# A nanobody on a bacterial DNA-binding protein: reading the interface step by step

The target is a single-stranded DNA-binding protein from Kocuria, perhaps just one domain of it. The binder is a nanobody, a single antibody domain that mostly touches its target through three loops, CDR1 to CDR3.

Target: MAGETVMHVVGRFTADPELRYTADGDAVANFTLATHERYFDKTTKEWVQSAPAFLRCSLWGRKTNAQEAERFAATFTKGCRVIAAVAMKPNAYEKDGVHIEGLRWEVQEIGPTFRFGAFQLTEQTA

Starting binder: EVQLVESGGGVVQPGGSLRLSCVASRISISDAIIAWYRQTPGNQRDWLATILSNGKTYYADSVKGRFTVSRDNAKNTVYLQMNSLRPEDTALYYCRDNTRGYWGQGTLVTVSS

Here is the predicted structure of the unmutated complex.
Amino acid sequence: MAGETVMHVVGRFTADPELRYTADGDAVANFTLATHERYFDKTTKEWVQSAPAFLRCSLWGRKTNAQEAERFAATFTKGCRVIAAVAMKPNAYEKDGVHIEGLRWEVQEIGPTFRFGAFQLTEQTA
Amino acid sequence: EVQLVESGGGVVQPGGSLRLSCVASRISISDAIIAWYRQTPGNQRDWLATILSNGKTYYADSVKGRFTVSRDNAKNTVYLQMNSLRPEDTALYYCRDNTRGYWGQGTLVTVSS
């Protein structure tokens, strides 16, 4: 883990997470979180919401937790609000013949938030 | 011992359709996560589609809109309906139980005139 950049974000899914699978059967859930700030504008006396930042994220189901990505995709849908710890990873690609350096965010931990809604826990089997 | 048996492969003309079956034994398919893969000689397996236990489905971009995965719990079977087949769809097709890591033996699909 040396040199890894990690941050905490709160945001909402812009679409349902998409599952993909590797040749070896490992699952990855891909999704985008929209994040923004709210602040009180003393001139207008109204709460103002900033333009969103969009974070492209991935959550892997690995050997020790092989079904994590599948449980995640079965649980969350567009608009759900979550808090996550995410690690910054490089994400280079080409668009229209141009090489582009970008970022993606790998989930270390993610869960729903209770700020604007309730959810129920179910009995879990470990 | 869980076994997955694929069937329904064969030779079909371009533009044609086939329906593959994946029959499970010794497990209930209703609780399983089943994925379809294909493989050509000398290449890694390509993931095609997955159906979760809750019925949600996911597709690789190369087959989205042409292939449909479905489940029939009464027959303990998962299907892959393949439409608008192309020569590049020629491959050995496998189903996999993602929950337990079991692979089927594969069924060959050949798309040629």
């Amino acid at each position: 883990m040396a040199g890894e950049t990690v941050m905490h974000v709160v945001g909402r899914f812009t679409a349902d997470p998409e599952l993909r699978y590797t040749a070896d059967g490992d699952a990855v859930a891909n999704f985008t979180l929209a994040t923004h700030e709210r602040y009180f504008d003393k001139t207008t006396k109204e709460w103002v919401q900033s333009a969103p930042a969009f974070l492209r994220c991935s959550l892997w189901g690995r050997k020790t937790n092989a079904q994590e990505a599948e449980r995640f995709a079965a649980t969350f849908t567009k608009g759900c609000r979550v808090i996550a710890a995410v690690a910054m990873k490089p994400n280079a690609y080409e668009k229209d013949g141009v090489h582009i350096e970008g970022l993606r965010w790998e989930v270390q931990e993610i869960g729903p938030t209770f700020r604007f809604g309730a959810f129920q826990l179910t009995e879990q089997t470990a | 011992e869980v076994q997955l048996v694929e069937s329904g492969g064969g030779v079909v003309q371009p533009g044609g359709s086939l329906r593959l079956s994946c029959v499970a034994s010794r497990i209930s398919i209703s609780d399983a996560i089943i994925a379809w893969y294909r493989q050509t000689p000398g290449n890694q397996r390509d993931w095609l589609a997955t159906i979760l236990s809750n019925g949600k489905t996911y597709y690789a971009d190369s087959v989205k809109g042409r292939f449909t995965v479905s489940r029939d719990n009464a027959k303990n079977t998962v299907y892959l309906q393949m439409n608008s087949l192309r020569p590049e769809d020629t491959a050995l097709y496998y189903c996999r139980d993602n929950t337990r890591g079991y692979w089927g033996q594969g069924t060959l699909v050949t798309v040629s005139s």

Residues are numbered sequentially along each chain, not by an antibody scheme. Structures and rankings alike are computed, not measured: the effects described are what a structure prediction model leads us to expect, and real binding may differ.

## The site

The modelled site combines a helix carrying the target's Q67, E70, A73 and A74 with a strand running through its E18, L19, R20 and Y21. In the starting binder, I33 (CDR1), L52 (CDR2) and N98 (CDR3) meet the target's E70, and L52 also reaches A74. T50 and Y58, both in CDR2, lie against the strand, while K56 hydrogen-bonds to the backbone of the target's A73. In the framework, W47 covers the target's R20 and Y21, and D61 forms a salt bridge with R20.

Each step changes the current template. A variant that ranks better becomes the next template; otherwise the template stays.

## CDR2 and CDR3 across strand and helix

Q: Step 1 is Y58P + R96M. Binder Y58 in CDR2 lies against the target's E18 and L19; R96 in CDR3 only grazes G25. Can both be replaced?

A: This is a much poorer predicted binder. The model offers no placement firm enough to read new contacts from. Proline has no aromatic ring to cover the strand, a likely part of the loss, but the two substitutions can't be separated here.

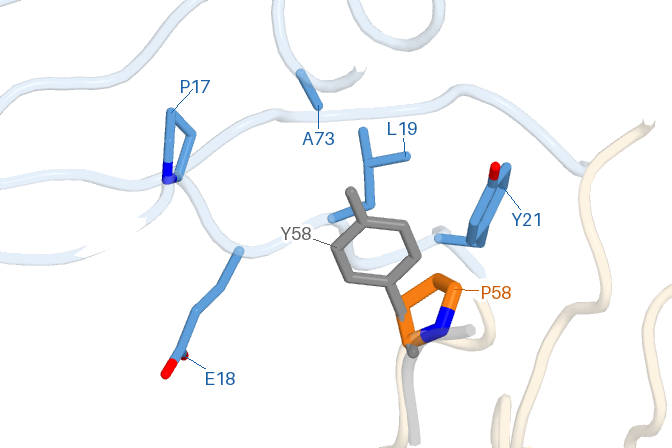
Close-up of Y58P near the target's E18 and L19, with the old side chain gray, the new one orange and the target's residues blue. The close-ups each come from a single predicted structure, whose polar contacts are dashed; the text follows the consensus of the predictions, so the two can differ.

Q: Step 2 is N54H + T99S. N54 in CDR2 brushes the target's A74, and T99 in CDR3 brushes Q67. Do these light contacts matter?

A: The pair ranks worse. The new side chains are not placed reliably, and such faint starting contacts don't explain the drop or show which substitution causes it.

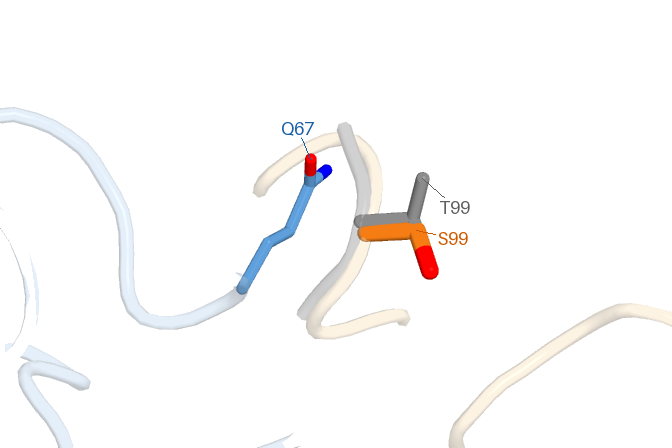
Close-up of T99S beside the target's Q67.

Q: Step 3 is R96L alone. The arginine's only noted contact is that slight touch on the target's G25. What if it becomes greasy?

A: Affinity is expected to fall sharply. No trustworthy new contacts emerge, and the old one is too slight to account for the size of the effect. Losing a positive charge may matter, but that is a guess.

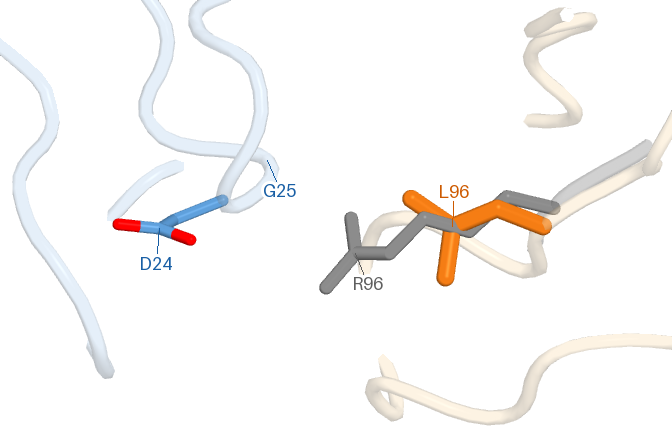
Close-up of R96L near the target's D24 and G25.

Q: Step 4 is Y58T, back at the CDR2 residue that rests on the target's E18 and L19. Will a small polar side chain do?

A: Y58T is predicted to bind more weakly. Its pose is too uncertain to show what threonine touches, but it is smaller than tyrosine and has no ring, so it probably covers less of the strand.

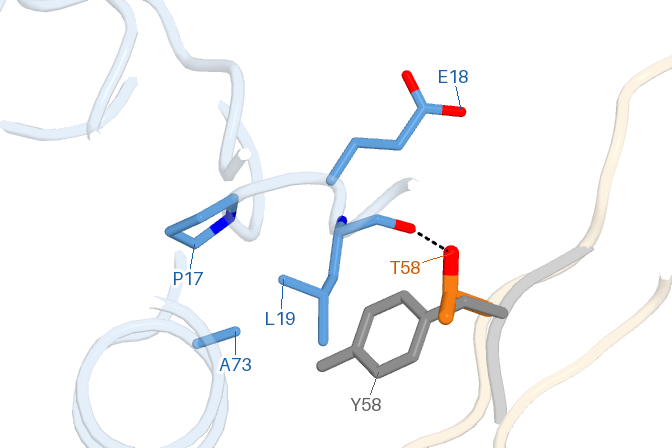
Close-up of Y58T near the target's E18, L19 and A73.

## Around the target's E70 and Y21

Q: Step 5 is I33L + T50G + R96S. In the template, I33 in CDR1 lies on the target's E70, T50 in CDR2 on Y21, and R96 in CDR3 barely meets G25. How does the trio fare?

A: It ranks far worse, with no dependable view of the new contacts. Glycine removes the side chain that met the target's Y21, a plausible contribution, though three simultaneous substitutions leave the blame unassigned.

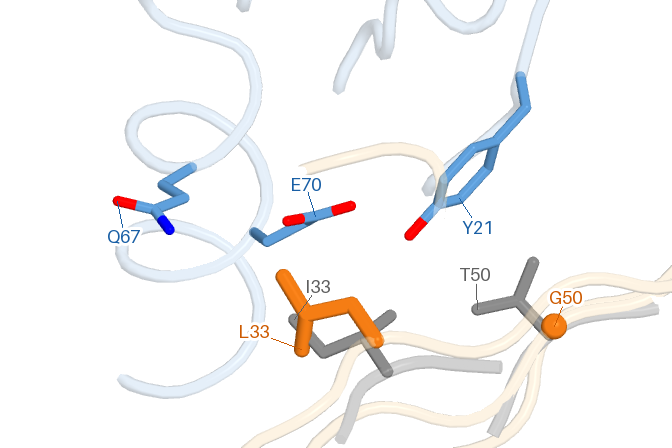
Close-up of I33L and T50G around the target's Y21, Q67 and E70.

Q: Step 6 is N98Y. This CDR3 asparagine hydrogen-bonds to the target's E70. Could a large aromatic residue take its place?

A: Tyrosine here makes a poorer predicted binder. The prediction is too unsure to say whether the hydrogen bond survives. The likely problem is bulk, since tyrosine is much larger than asparagine.

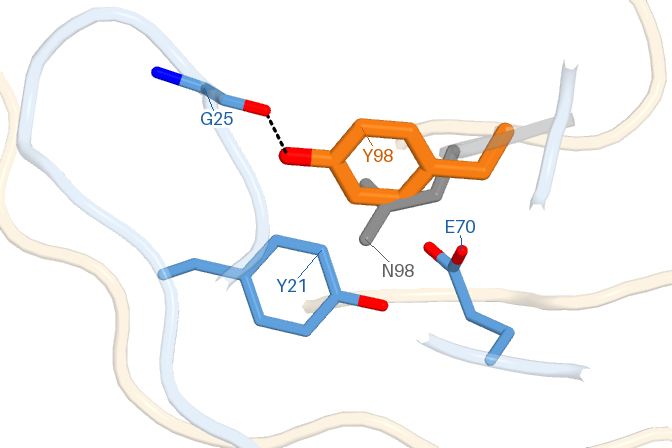
Close-up of N98Y near the target's Y21 and E70.

Q: Step 7 is I33H + L52Y. CDR1's I33 touches the target's E70, and CDR2's L52 touches both E70 and A74. What do two ringed side chains do there?

A: The double substitution is expected to reduce affinity greatly. Its contacts can't be read with confidence. Both newcomers are more polar than the residues they replace, which may suit these spots poorly, but the pair doesn't reveal which one hurts.

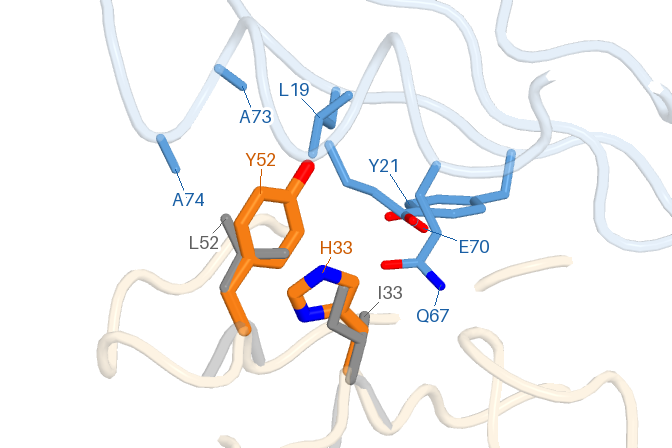
Close-up of L52Y and I33H, laid onto the earlier design's pose, near the target's E70, A73 and A74.

Q: Step 8 is T50F + T99S. T50 in CDR2 rests on the target's Y21, while T99 in CDR3 lightly meets Q67. Is a ring at 50 welcome?

A: This variant ranks far below the template, and the model is not sure where its side chains go. Phenylalanine is much larger than threonine, so crowding is a reasonable suspicion, with T99S a possible accomplice.

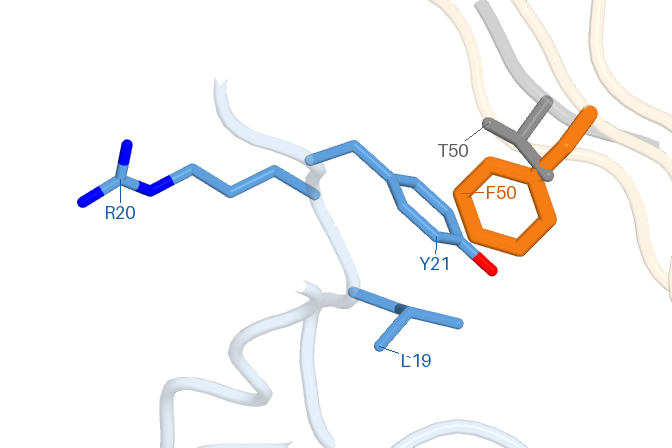
Close-up of T50F near the target's R20 and Y21.

## Position 58 and the end of the helix

Q: Step 9 is D31I + Y58F. D31 in CDR1 has no steady target contact; Y58 in CDR2 covers the target's E18 and L19. What happens when one loses its charge and the other only its hydroxyl?

A: The pair is predicted to bind more tightly, and both substitutions go into the template. F58 now rests on the target's L19 and A73, while I31 still has no steady contact. Keeping the ring without its hydroxyl may suit these greasy neighbours, though D31I could share the credit.

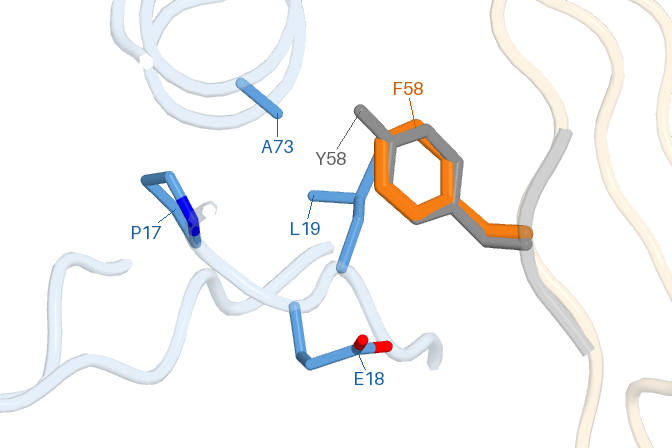
Close-up of Y58F near the target's E18, L19 and A73.

Q: Step 10 is L52F + K56R + T99L. In CDR2, L52 touches the target's E70 and A74, and K56 hydrogen-bonds to the backbone of A73 while lying on A74. T99 in CDR3 grazes Q67. Can all three grow?

A: The trio is a far poorer predicted binder, with no reliable contacts to inspect. All three new side chains are larger, so crowding is possible, but the step can't say where.

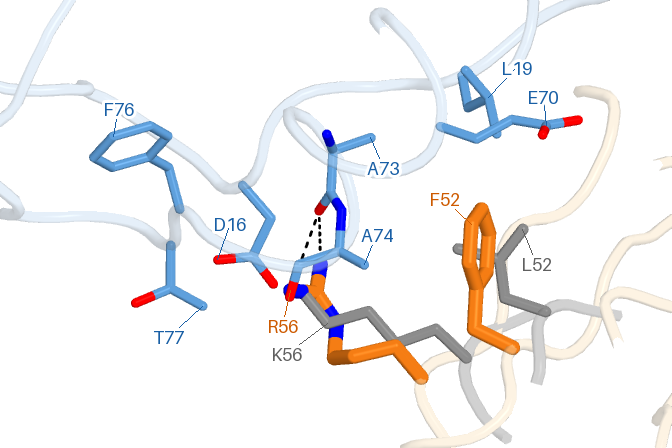
Close-up of K56R and L52F near the target's E70, A73 and A74.

## CDR3 at E70, CDR2 at A73

Q: Step 11 is N98T. The CDR3 asparagine hydrogen-bonds to the target's E70. Can another short polar side chain replace it?

A: Threonine ranks better and joins the template. T98 keeps the hydrogen bond to the target's E70 and also lies against Y21, although binder Y37 loses its contact with A23. Its methyl group probably adds a little greasy contact while its hydroxyl serves E70.

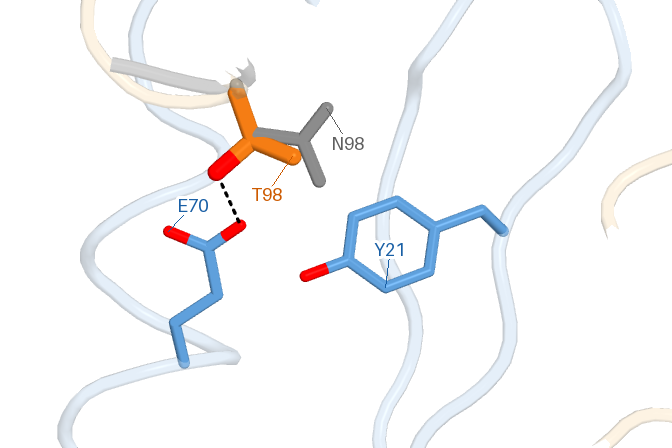
Close-up of N98T between the target's Y21 and E70.

Q: Step 12 is K56N. This CDR2 lysine hydrogen-bonds to the backbone of the target's A73 and F76. Is a shorter polar residue enough?

A: Asparagine is expected to weaken binding severely. It only skims the target's A73 and A74, with no hydrogen bond noted. The likeliest reason is reach, as asparagine is much shorter than lysine.

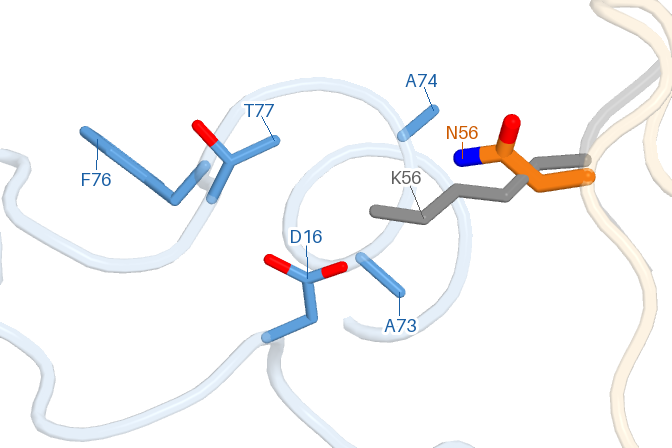
Close-up of K56N near the target's A73, A74 and F76.

Q: Step 13 is I33L + F58D + T98I. I33 in CDR1 meets the target's E70; F58 in CDR2 covers E18, L19 and A73; T98 in CDR3 lies on Y21 and hydrogen-bonds to E70. What if all three change?

A: The result ranks far worse, and its contacts are too uncertain to describe. Aspartate brings a negative charge to a spot beside the target's own negative E18, which probably hurts, but the other two substitutions may contribute.

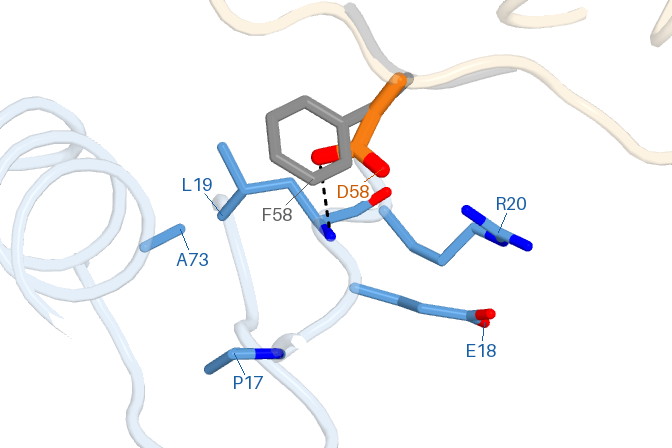
Close-up of F58D near the target's E18, L19 and A73.

Q: Step 14 is T98V, which nearly keeps threonine's shape but removes its hydroxyl. T98 touches the target's Y21 and hydrogen-bonds to E70. Is shape sufficient?

A: Valine makes a poorer predicted binder. It barely reaches the target's Y21 and E70, and the hydrogen bond is gone. Because the two side chains are so similar in size, the missing hydroxyl is the natural suspect.

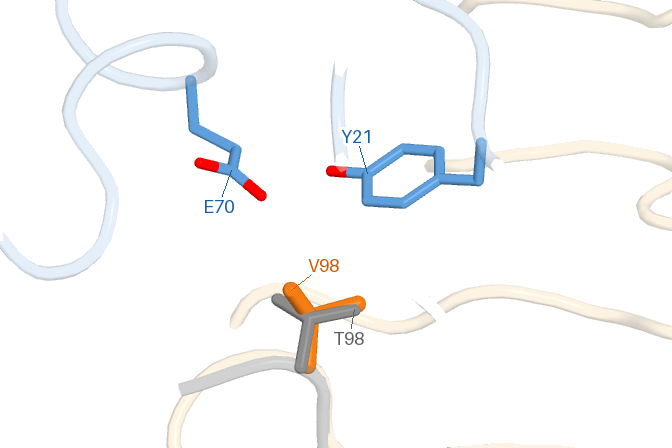
Close-up of T98V near the target's Y21 and E70.

## CDR1 and its neighbours

Q: Step 15 is I33T. The CDR1 isoleucine lies on the target's E70. Does a polar group help beside that acid?

A: The ranking is essentially unchanged, so I33 stays in the template. T33 still lies on the target's E70 and gains a hydrogen bond to it. Perhaps that gain merely offsets the lost greasy surface.

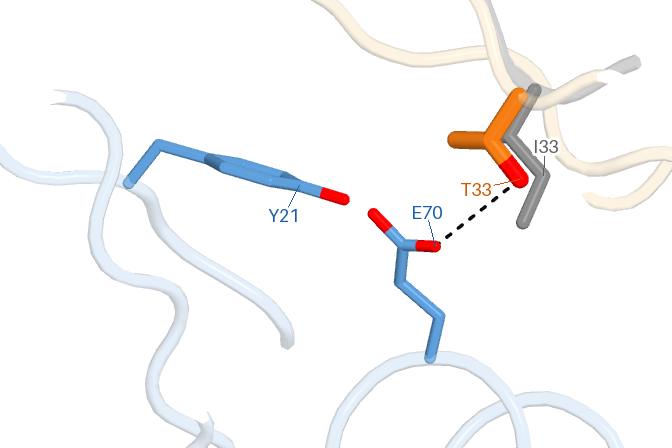
Close-up of I33T near the target's Y21 and E70.

Q: Step 16 is R96Y + T98K, both in CDR3. R96 scarcely touches the target's G25; T98 lies on Y21 and hydrogen-bonds to E70. Would a positive charge at 98 do better?

A: The pair is predicted to bind more weakly. K98 does form a salt bridge with the target's E70 and touches A66, but Y96 has no steady contact and the whole pose shifts. W47 gains D24 and G25 and F58 gains Y21, while Q44 loses A23, W47 loses R20 and L52 loses A74. The new charge pairing probably doesn't repay that rearrangement.

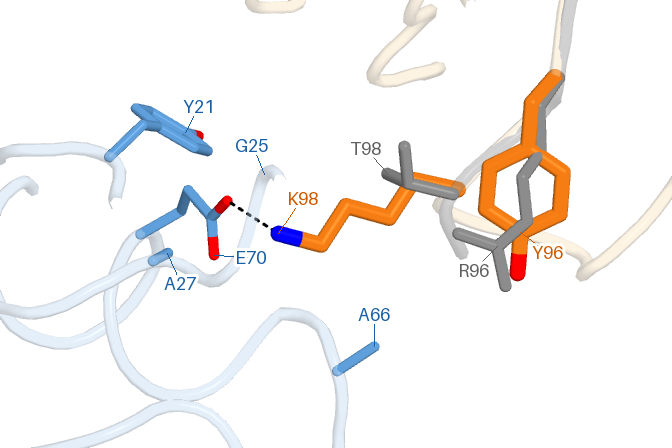
Close-up of T98K and R96Y near the target's Y21, A66 and E70, with the old binder laid onto the new pose.

Q: Step 17 is I33T + S53T + T99S. I33 in CDR1 rests on the target's E70, S53 in CDR2 has no steady contact, and T99 in CDR3 lies on Q67. Does the set work together?

A: It ranks better, and all three enter the template. T33 still lies on the target's E70, T53 touches nothing steadily, and S99 meets Q67 only lightly. These contacts don't explain the gain. I33T alone was neutral, so the benefit may come from the other two or from the combination.

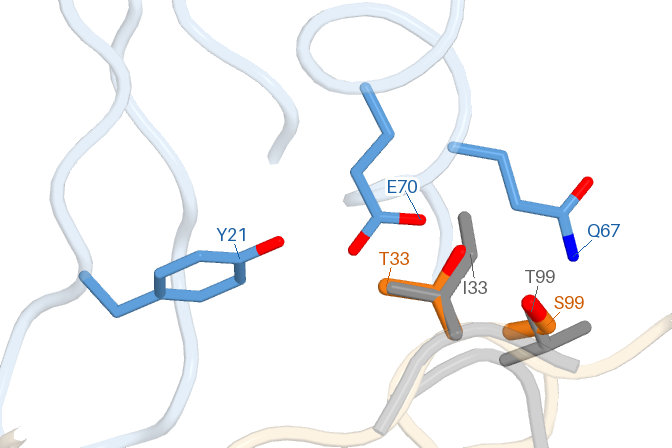
Close-up of I33T and T99S near the target's Q67 and E70.

Q: Step 18 is L52H. The CDR2 leucine touches the target's E70 and A74. Can histidine fill the same place?

A: Affinity is expected to drop steeply, so L52 remains. H52 touches the same two target residues, N54 gains a hydrogen bond to the backbone of A74, and K56 gains contact with A74, but F58 loses E18. Histidine's polarity probably suits the alanine less well than leucine does.

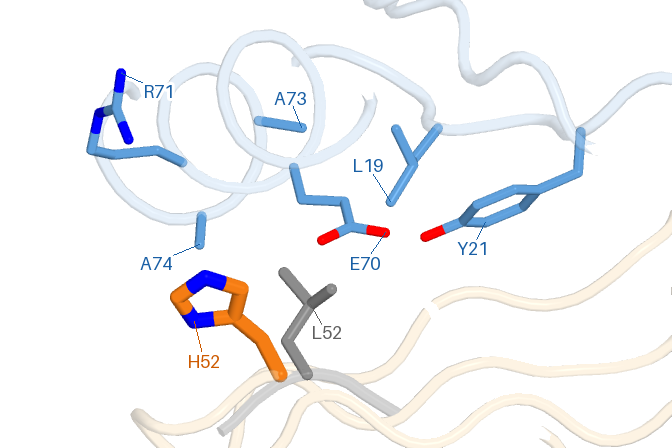
Close-up of L52H near the target's E70, A73 and A74.

## The final design

The best design is the last template: the starting binder with D31I, I33T, S53T, Y58F, N98T and T99S. It ranks far better than the start, though its modelled interface is only moderately confident.

Final binder: EVQLVESGGGVVQPGGSLRLSCVASRISISIATIAWYRQTPGNQRDWLATILTNGKTFYADSVKGRFTVSRDNAKNTVYLQMNSLRPEDTALYYCRDTSRGYWGQGTLVTVSS

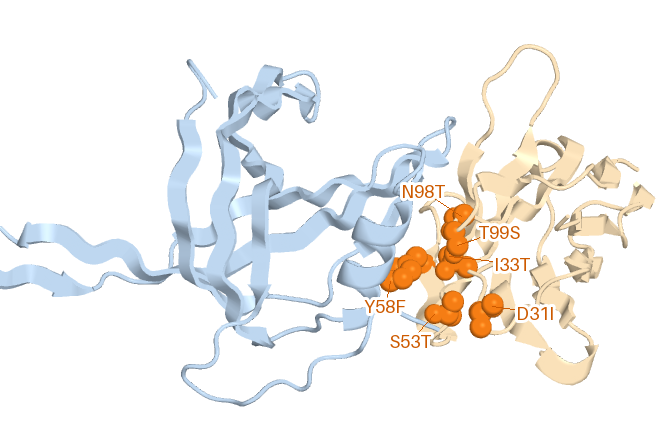
The whole final complex, target pale blue and binder pale orange, with the side chains that differ from the start as orange spheres.

## What this target wants from a binder

The predictions favor a flat aromatic residue at binder position 58, against the target's E18, L19 and A73. Phenylalanine arrives in the better design, though alongside D31I; threonine alone ranks worse, and proline and aspartate appear only in losing combinations.

At 98, they favor a short side chain that can both hydrogen-bond to the target's E70 and touch Y21. Threonine does this; valine lacks the hydrogen bond, and tyrosine is probably too big. Lysine reaches E70, but in a pair that shifts the pose.

Keep leucine at 52, by the target's E70 and A74, and lysine at 56, reaching the backbone of A73. Histidine at 52 and asparagine at 56 each cost a great deal alone. Threonine at 50, on the target's Y21, also looks worth keeping, though glycine and phenylalanine were tried only in company.

Position 33 accepts isoleucine or threonine beside E70. Keep R96 too: leucine there is costly, for reasons the contacts don't show. The framework's W47 and D61, which meet the target's R20, were never varied, so their importance is untested. Above all, avoid trading a well-fitted contact for bulk or charge alone.